User: The target is a Trm112 family protein from a Planctomycetaceae bacterium.

Target sequence: MIDPALLQLIRCPIDGQVLTVGSEELTRELNRRIESRQLRDRADGLVDDKLESVLVTADHHRAYPVRDRIPTLIPSEAIELGEDFPGGPCEPA

Starting minibinder: GIIEKLVKKYHYLLSAKAKSKKSIEEGIKFLEKFLEENKDSLSDEEKLIIENHIIILKFILEKKSQ

Predicted complex (target, then binder):
């Protein structure tokens, strides 16, 4: 589990959005697509390593992988989230 | 890009438990110096990439000091 204190300090490297931990359901869906070789990052590279979790931008359009409790905050490795992913971009507190 | 490759190098330091506290400290110093020396030429995206990674390295270093 990523430390909450760390989460408050880091920001989306593309536009500075606040990051939150994505739901377990989102992580499972991403991992299903990884296993099916259907998930690509922003650089159109195949994502082939299973995710422990993800950090999601506040607008819920991008996710960043977390592996071994360490986030990969690299724009080319971000995962673009379509509207059909769990926890879409509407949602209040 | 070259900034992403730089950060990936220090991402390995975070993942490798065999890496010493000193290696992490050296990574932090290098990244801070690189950021300061190049801040006028780095984009906002590039600065955030480096800044985020410095934060992550410092956080891991603090945990190792306990």
């Amino acid at each position: 589990m990523i430390d909450p204190a760390l989460l408050q300090l880091i920001r989306c490297p593309i536009d500075g959005q606040v990051l939150t931990v994505g739901s377990e359901e989102l992580t499972r869906e991403l991992n299903r697509r990884i296993e099916s070789r259907q998930l690509r990052d922003r650089a159109d590279g195949l994502v082939d390593d299973k995710l422990e979790s993800v950090l999601v931008t506040a607008d819920h359009h991008r996710a960043y992988p977390v592996r071994d409790r360490i986030p990969t905050l690299i724009p080319s490795e971000a995962i673009e989230l379509g509207e059909d992913f769990p926890g879409g971009p509407c949602e209040p507190a | 890009g070259i900034i992403e490759k730089l950060v990936k190098k220090y991402h390995y330091l975070l993942s490798a438990k065999a890496k010493s506290k000193k290696s992490i400290e050296e990574g932090i110093k290098f990244l801070e110096k690189f950021l300061e020396e190049n801040k006028d030429s780095l984009s906002d995206e590039e600065k955030l990439i480096i800044e985020n990674h410095i934060i992550i390295l410092k956080f891991i270093l603090e945990k190792k000091s306990q």

Model: Every structure and every effect on binding here is a computed judgment from a model of the interface, not a measurement.

User: What does Leu48Ile do in the binder's third helix?

Model: It is predicted to be tolerated. Either side chain rests against target Pro13, and binder Ile60 picks up target Ile70. With no clear gain, the starting design remains the template, the best design so far.

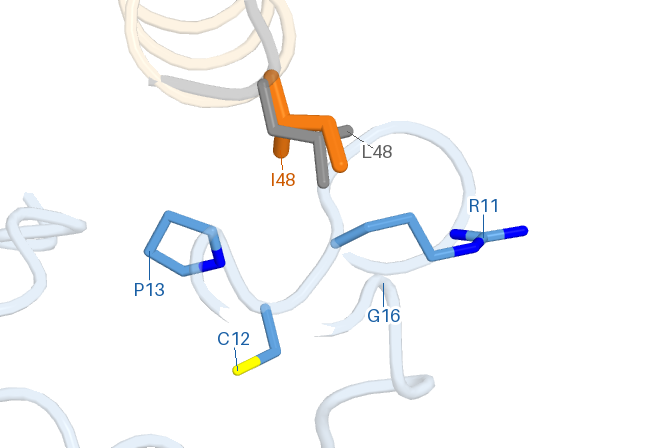
Leu48Ile beside target Arg11 and Pro13, with the old side chain gray, the new one orange and target residues blue. Dashes in these pictures mark polar contacts in a single prediction; the text follows the consensus of the predictions, so the two can differ.

User: What about Ser15Thr in the first helix, with Lys19Arg in the following loop?

Model: This mutant comes out level in the prediction and is not kept. Position 15 still grazes target Ile70, and Arg19 newly brushes target Asp68 and Ile70. Binder Ile60 takes over from Leu14 against that isoleucine.

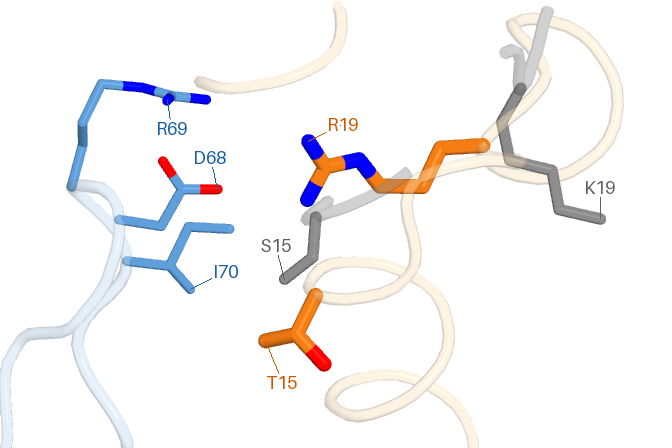
Ser15Thr and Lys19Arg near target Asp68, Arg69 and Ile70.

User: And Glu4Val, in the first helix?

Model: The swap is predicted to be tolerated, and the template stands. Glutamate lies against target Ile74 and Ser76, hydrogen bonding to the serine. Valine keeps only the Ile74 contact, so nonpolar packing may offset the lost bonds.

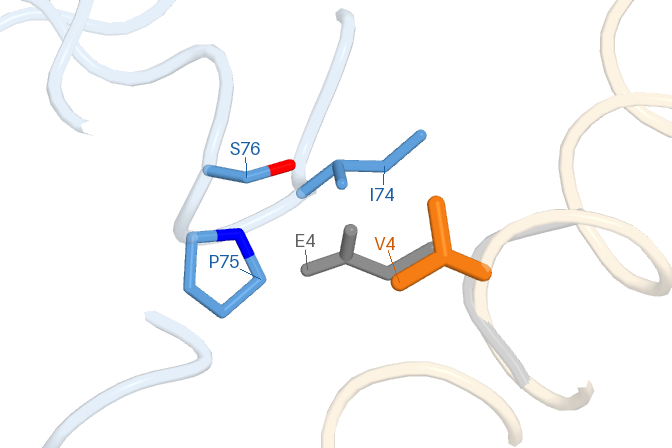
Glu4Val with target Ile74, Pro75 and Ser76.

User: Suppose Leu48Ile returns alongside Ile49Gln?

Model: The pair comes out ahead in the prediction and becomes the template. Position 48 shifts from target Pro13 to Arg11, while Gln49 keeps target Pro75 and adds Pro13. Binder His11 gains target Ile74, and binder Tyr12 hydrogen bonds to target Glu77, though binder Val7, Lys8 and Glu45 each lose a contact. Since Leu48Ile alone is neutral, the longer glutamine probably matters, perhaps by spanning both prolines with help from Ile48.

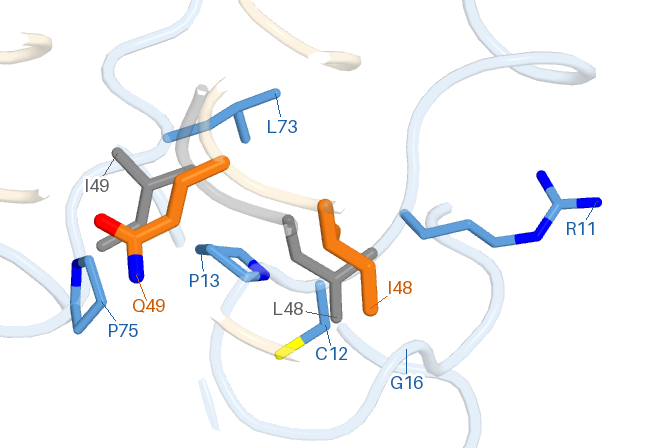
Leu48Ile and Ile49Gln with target Arg11, Pro13 and Pro75.

User: How does His53Met fare in the third helix?

Model: It is predicted to be advantageous and is carried forward. Neither residue has a lasting contact with the target, so the contacts do not explain the gain.

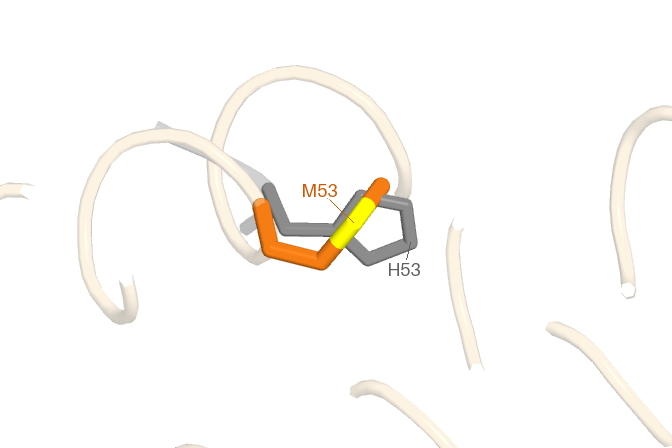
His53Met, with no target residue close enough to draw.

User: What about Ile56Val, a turn further along?

Model: That mutant comes out behind in the prediction. Isoleucine sits against target Pro71, whereas valine, one carbon smaller, only skims it and target Leu6, Ile70 and Leu73, probably underfilling this nonpolar patch. Binder Val7 and Tyr10 gain contacts, but Glu4 and Lys8 let go of target Ile74.

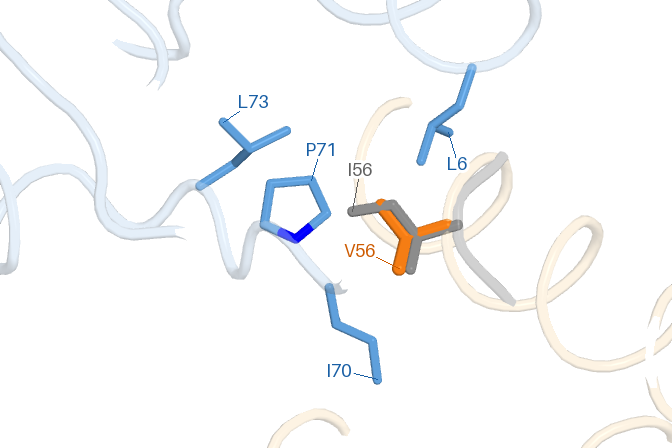
Ile56Val among target Leu6, Ile70, Pro71 and Leu73.

User: And Glu4Asn with Lys19Gln?

Model: Together they are predicted to be damaging. Binder Glu4 lies along target Ile74, Pro75 and Ser76 and hydrogen bonds to the serine, but the shorter asparagine hardly reaches them. Position 19 stays off the target, which suggests position 4 is responsible without isolating it.

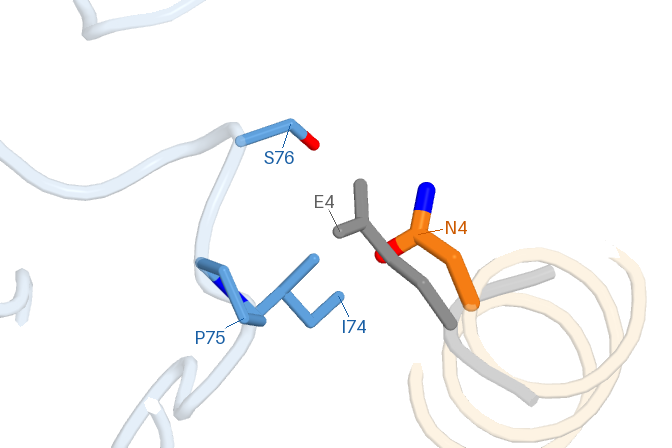
Glu4Asn beside target Ile74, Pro75 and Ser76.

User: What does Ala16Lys do in the loop?

Model: The prediction is essentially unchanged, so the template stays. Neither side chain engages the target.

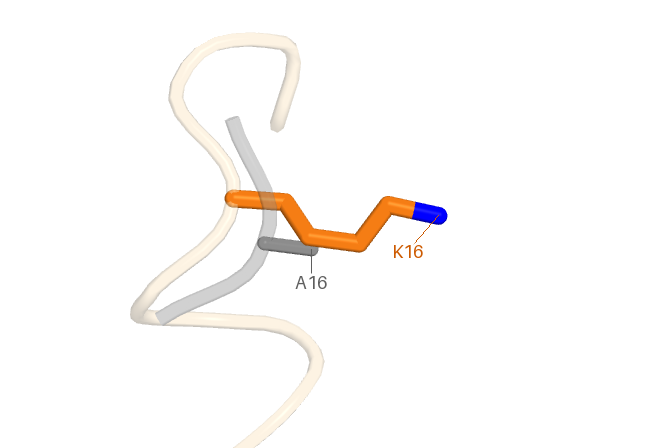
Ala16Lys, with no target residue in drawing range.

User: How about Lys8Met in the first helix and Asn52Arg in the third?

Model: This mutant falls far behind in the prediction. In the template, Lys8 meets target Ile74 and Glu77, while Asn52 nestles against target Ile10 and Leu73 and hydrogen bonds to the backbone of target Arg11. The mutant cannot be placed reliably, so its contacts are unknown. Arginine may be too long for the asparagine's site, but either swap could be responsible.

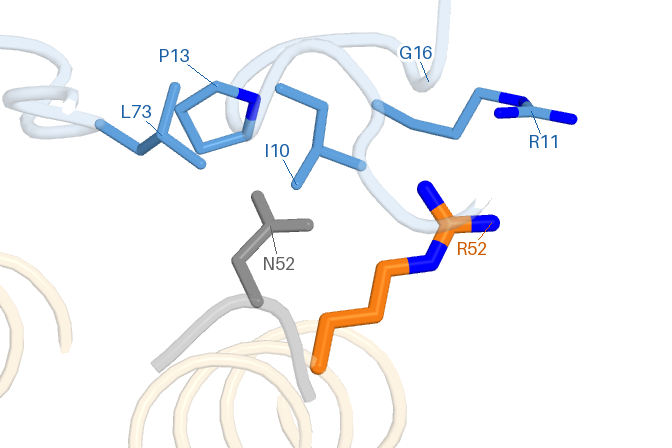
Asn52Arg with target Ile10, Arg11 and Leu73.

User: And Lys8Phe with Leu14Lys, both in the first helix?

Model: The combination is predicted to be damaging. Phe8 gives up target Ile74 and Glu77, while Lys14 still leans on target Ile70. Binder Glu4 loses its hydrogen bond, and binder His11 trades packing against target Thr72 for a bond to Glu77. Lysine may suit position 8 because the target is acidic nearby, though the swaps are not separated.

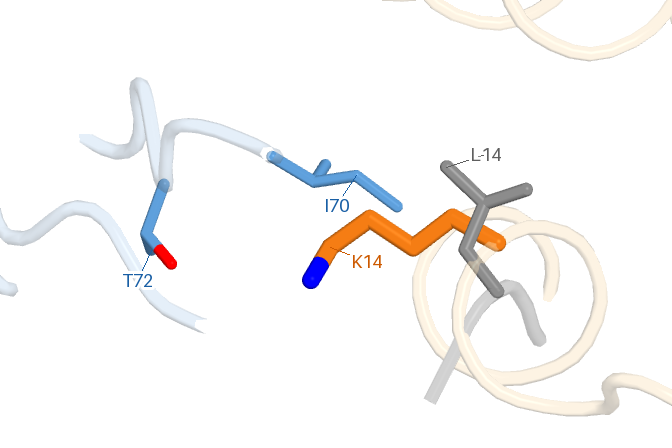
Leu14Lys near target Ile70 and Thr72.

User: What about Glu4Asp with Lys63Asn, late in the third helix?

Model: The pair comes out behind in the prediction. Asp4 keeps the charge but loses hold of the target, suggesting that charge alone is insufficient. Asn63 forfeits a salt bridge to target Asp3. Either loss could matter, despite new contacts from binder Val7 and Tyr10.

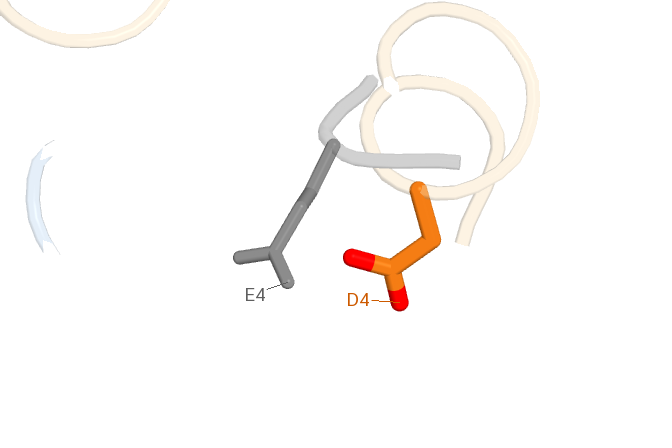
Glu4Asp, with the old binder laid onto the new pose and no target residue near enough to draw.

User: Does Phe30Ala in the second helix change anything?

Model: It is predicted to be tolerated but is not adopted. Position 30 makes no stable target contact with or without its ring.

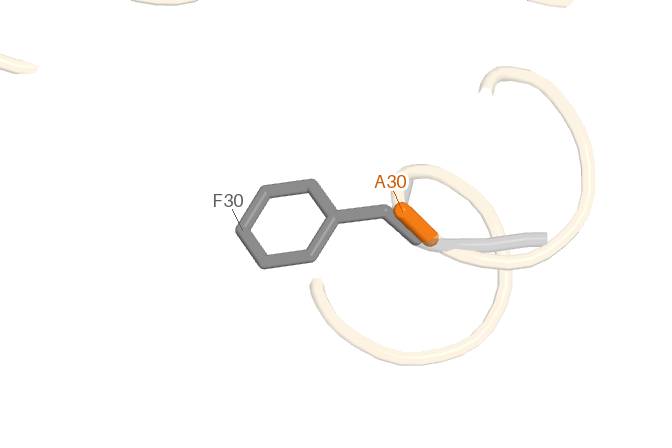
Phe30Ala, with no target residue close enough to show.

User: And His11Ala, in the first helix?

Model: This swap is predicted to be damaging. Histidine hydrogen bonds to target Thr72 and presses against it and Ile74, whereas alanine merely grazes Ile74. Binder Tyr10 and Leu14 move onto the threonine, but Glu4 and Lys8 lose contacts. The ring's mix of bulk and polarity probably helps seat this helix.

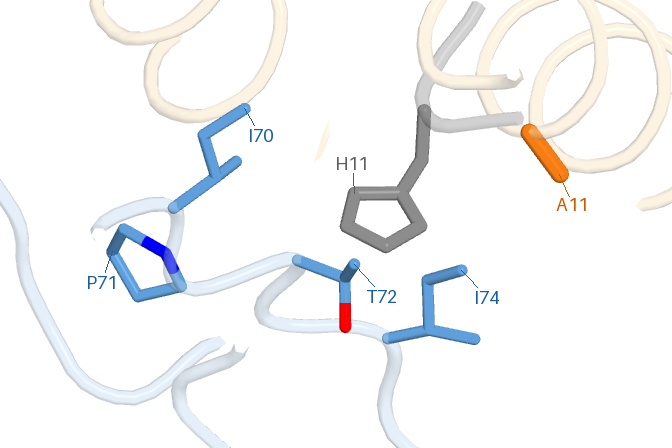
His11Ala facing target Thr72 and Ile74.

User: What happens with Ile2Pro in the first helix and Glu25Lys in the second?

Model: The prediction puts this mutant ahead, making it the template. Neither position holds the target before or after, so the contacts offer no explanation, and neither swap can take sole credit.

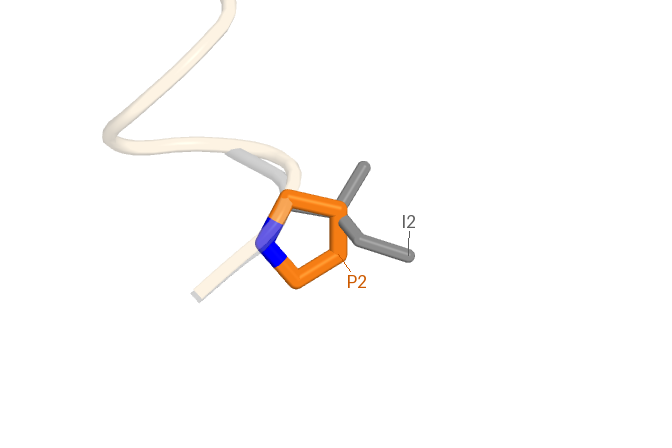
Ile2Pro, with no target residue within drawing distance.

User: How does Glu4Phe do?

Model: It is predicted to be severely damaging. Phenylalanine loses all of glutamate's contacts with target Ile74, Pro75 and Ser76. Binder Lys8 and Tyr12 also lose their hydrogen bonds to target Ser76 and Glu77, respectively. Since valine is tolerated in the starting design, the ring's bulk is a likelier cause than its nonpolar character.

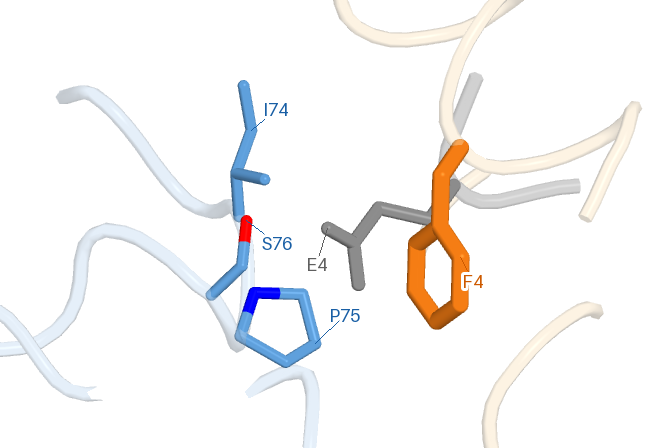
Glu4Phe with target Ile74, Pro75 and Ser76.

User: And Lys64Met, in the third helix?

Model: The swap is predicted to be advantageous and joins the template. The contacts do not show why: neither residue engages the target, and binder Tyr12 even loses its packing against target Glu77.

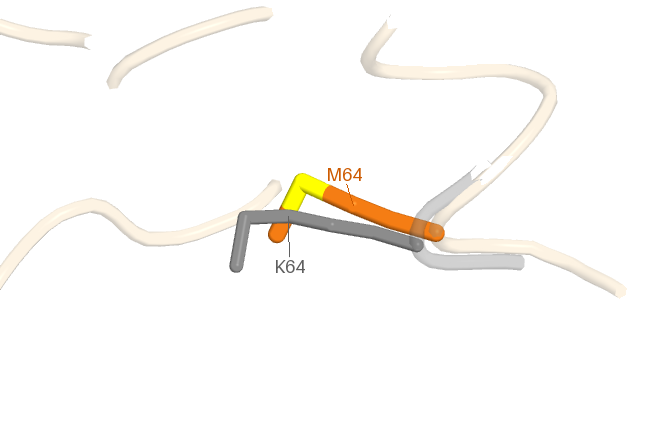
Lys64Met, with no target residue near enough to show.

User: What about Ala18Gly in the loop?

Model: It comes out even in the prediction and is left aside. Position 18 stays clear of the target, although binder Ile56 adds a contact with target Leu73.

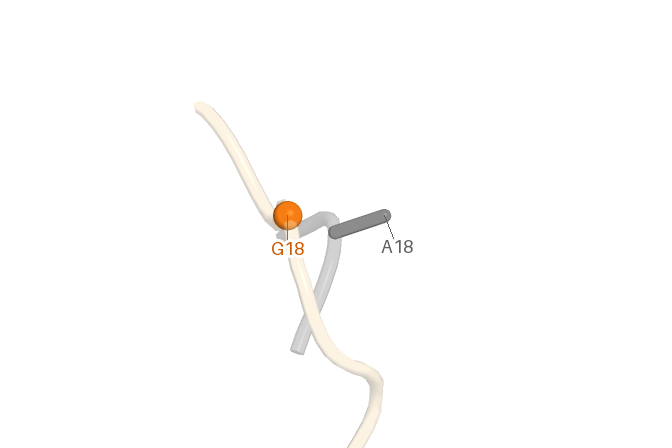
Ala18Gly, with no target residue in drawing range.

User: And Lys22Arg, in the second helix?

Model: The predicted effect is neutral, and the template holds. One positive side chain replaces another, and neither settles against the target.

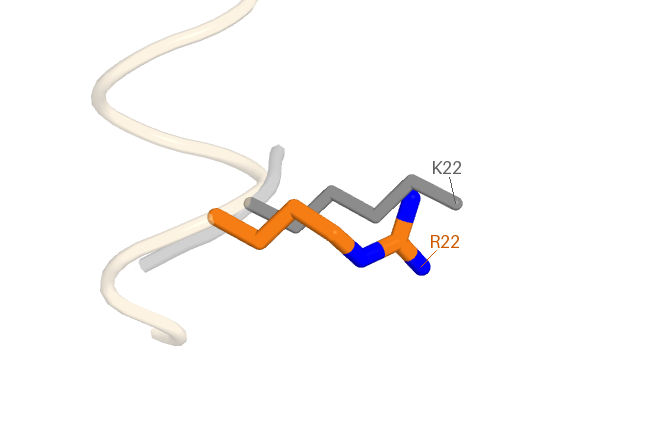
Lys22Arg, with no target residue close enough to draw.

User: What does Ile3Val in the first helix do with Lys63Glu?

Model: The pair is predicted to be tolerated and is not kept. Position 3 remains off the target. Position 63 exchanges its salt bridge with target Asp3 for one with target Arg69, which may be why reversing the charge has little effect.

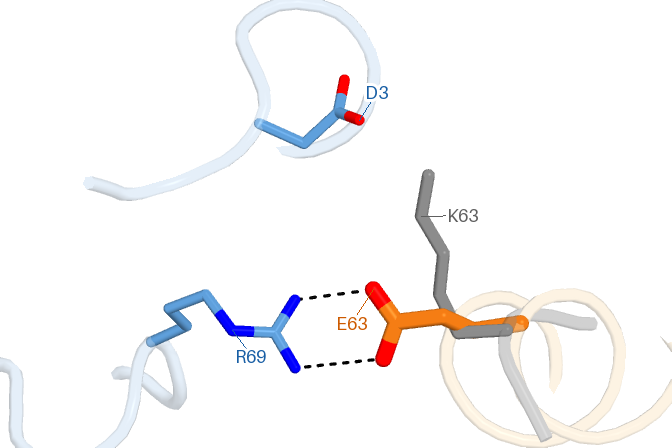
Lys63Glu with target Asp3 and Arg69.

User: Which design is best overall?

Model: The template carrying Ile2Pro, Glu25Lys, Leu48Ile, Ile49Gln, His53Met and Lys64Met comes out far ahead of the start in the prediction, with a confidently modelled interface.

Final sequence: GPIEKLVKKYHYLLSAKAKSKKSIKEGIKFLEKFLEENKDSLSDEEKIQIENMIIILKFILEKMSQ

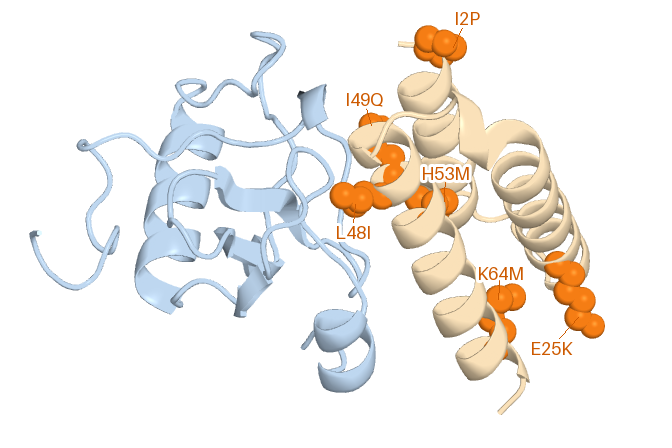
The final complex, with the target pale blue, the binder pale orange and side chains that differ from the start as orange spheres.

User: What does this target want from a binder?

Model: The predictions favor an interface carried by the first and third helices. On the first, they favor polar side chains large enough to pack as well as bond: Glu4 and Lys8 along target Ile74 to Glu77, His11 at target Thr72, and Tyr12 at target Glu77.

On the third, they favor Ile48 and Gln49 around target Pro13, a compact Asn52 bonded to the backbone of target Arg11, and a full-sized Ile56 on target Pro71. Binder Leu14, Ile55, Phe59 and Ile60 cover the target's nonpolar Leu6, Leu9, Ile10 and Ile70, though no single swap tests them. Position 63 appears to accept either charge.

The predictions argue against a bulky ring at position 4 and against shrinking His11 or Ile56. Less certainly, because the swaps come in pairs, they disfavor short polar residues at 4, nonpolar replacements for Lys8, and arginine at 52. Positions away from the interface also deserve exploring, since several predicted gains arise there.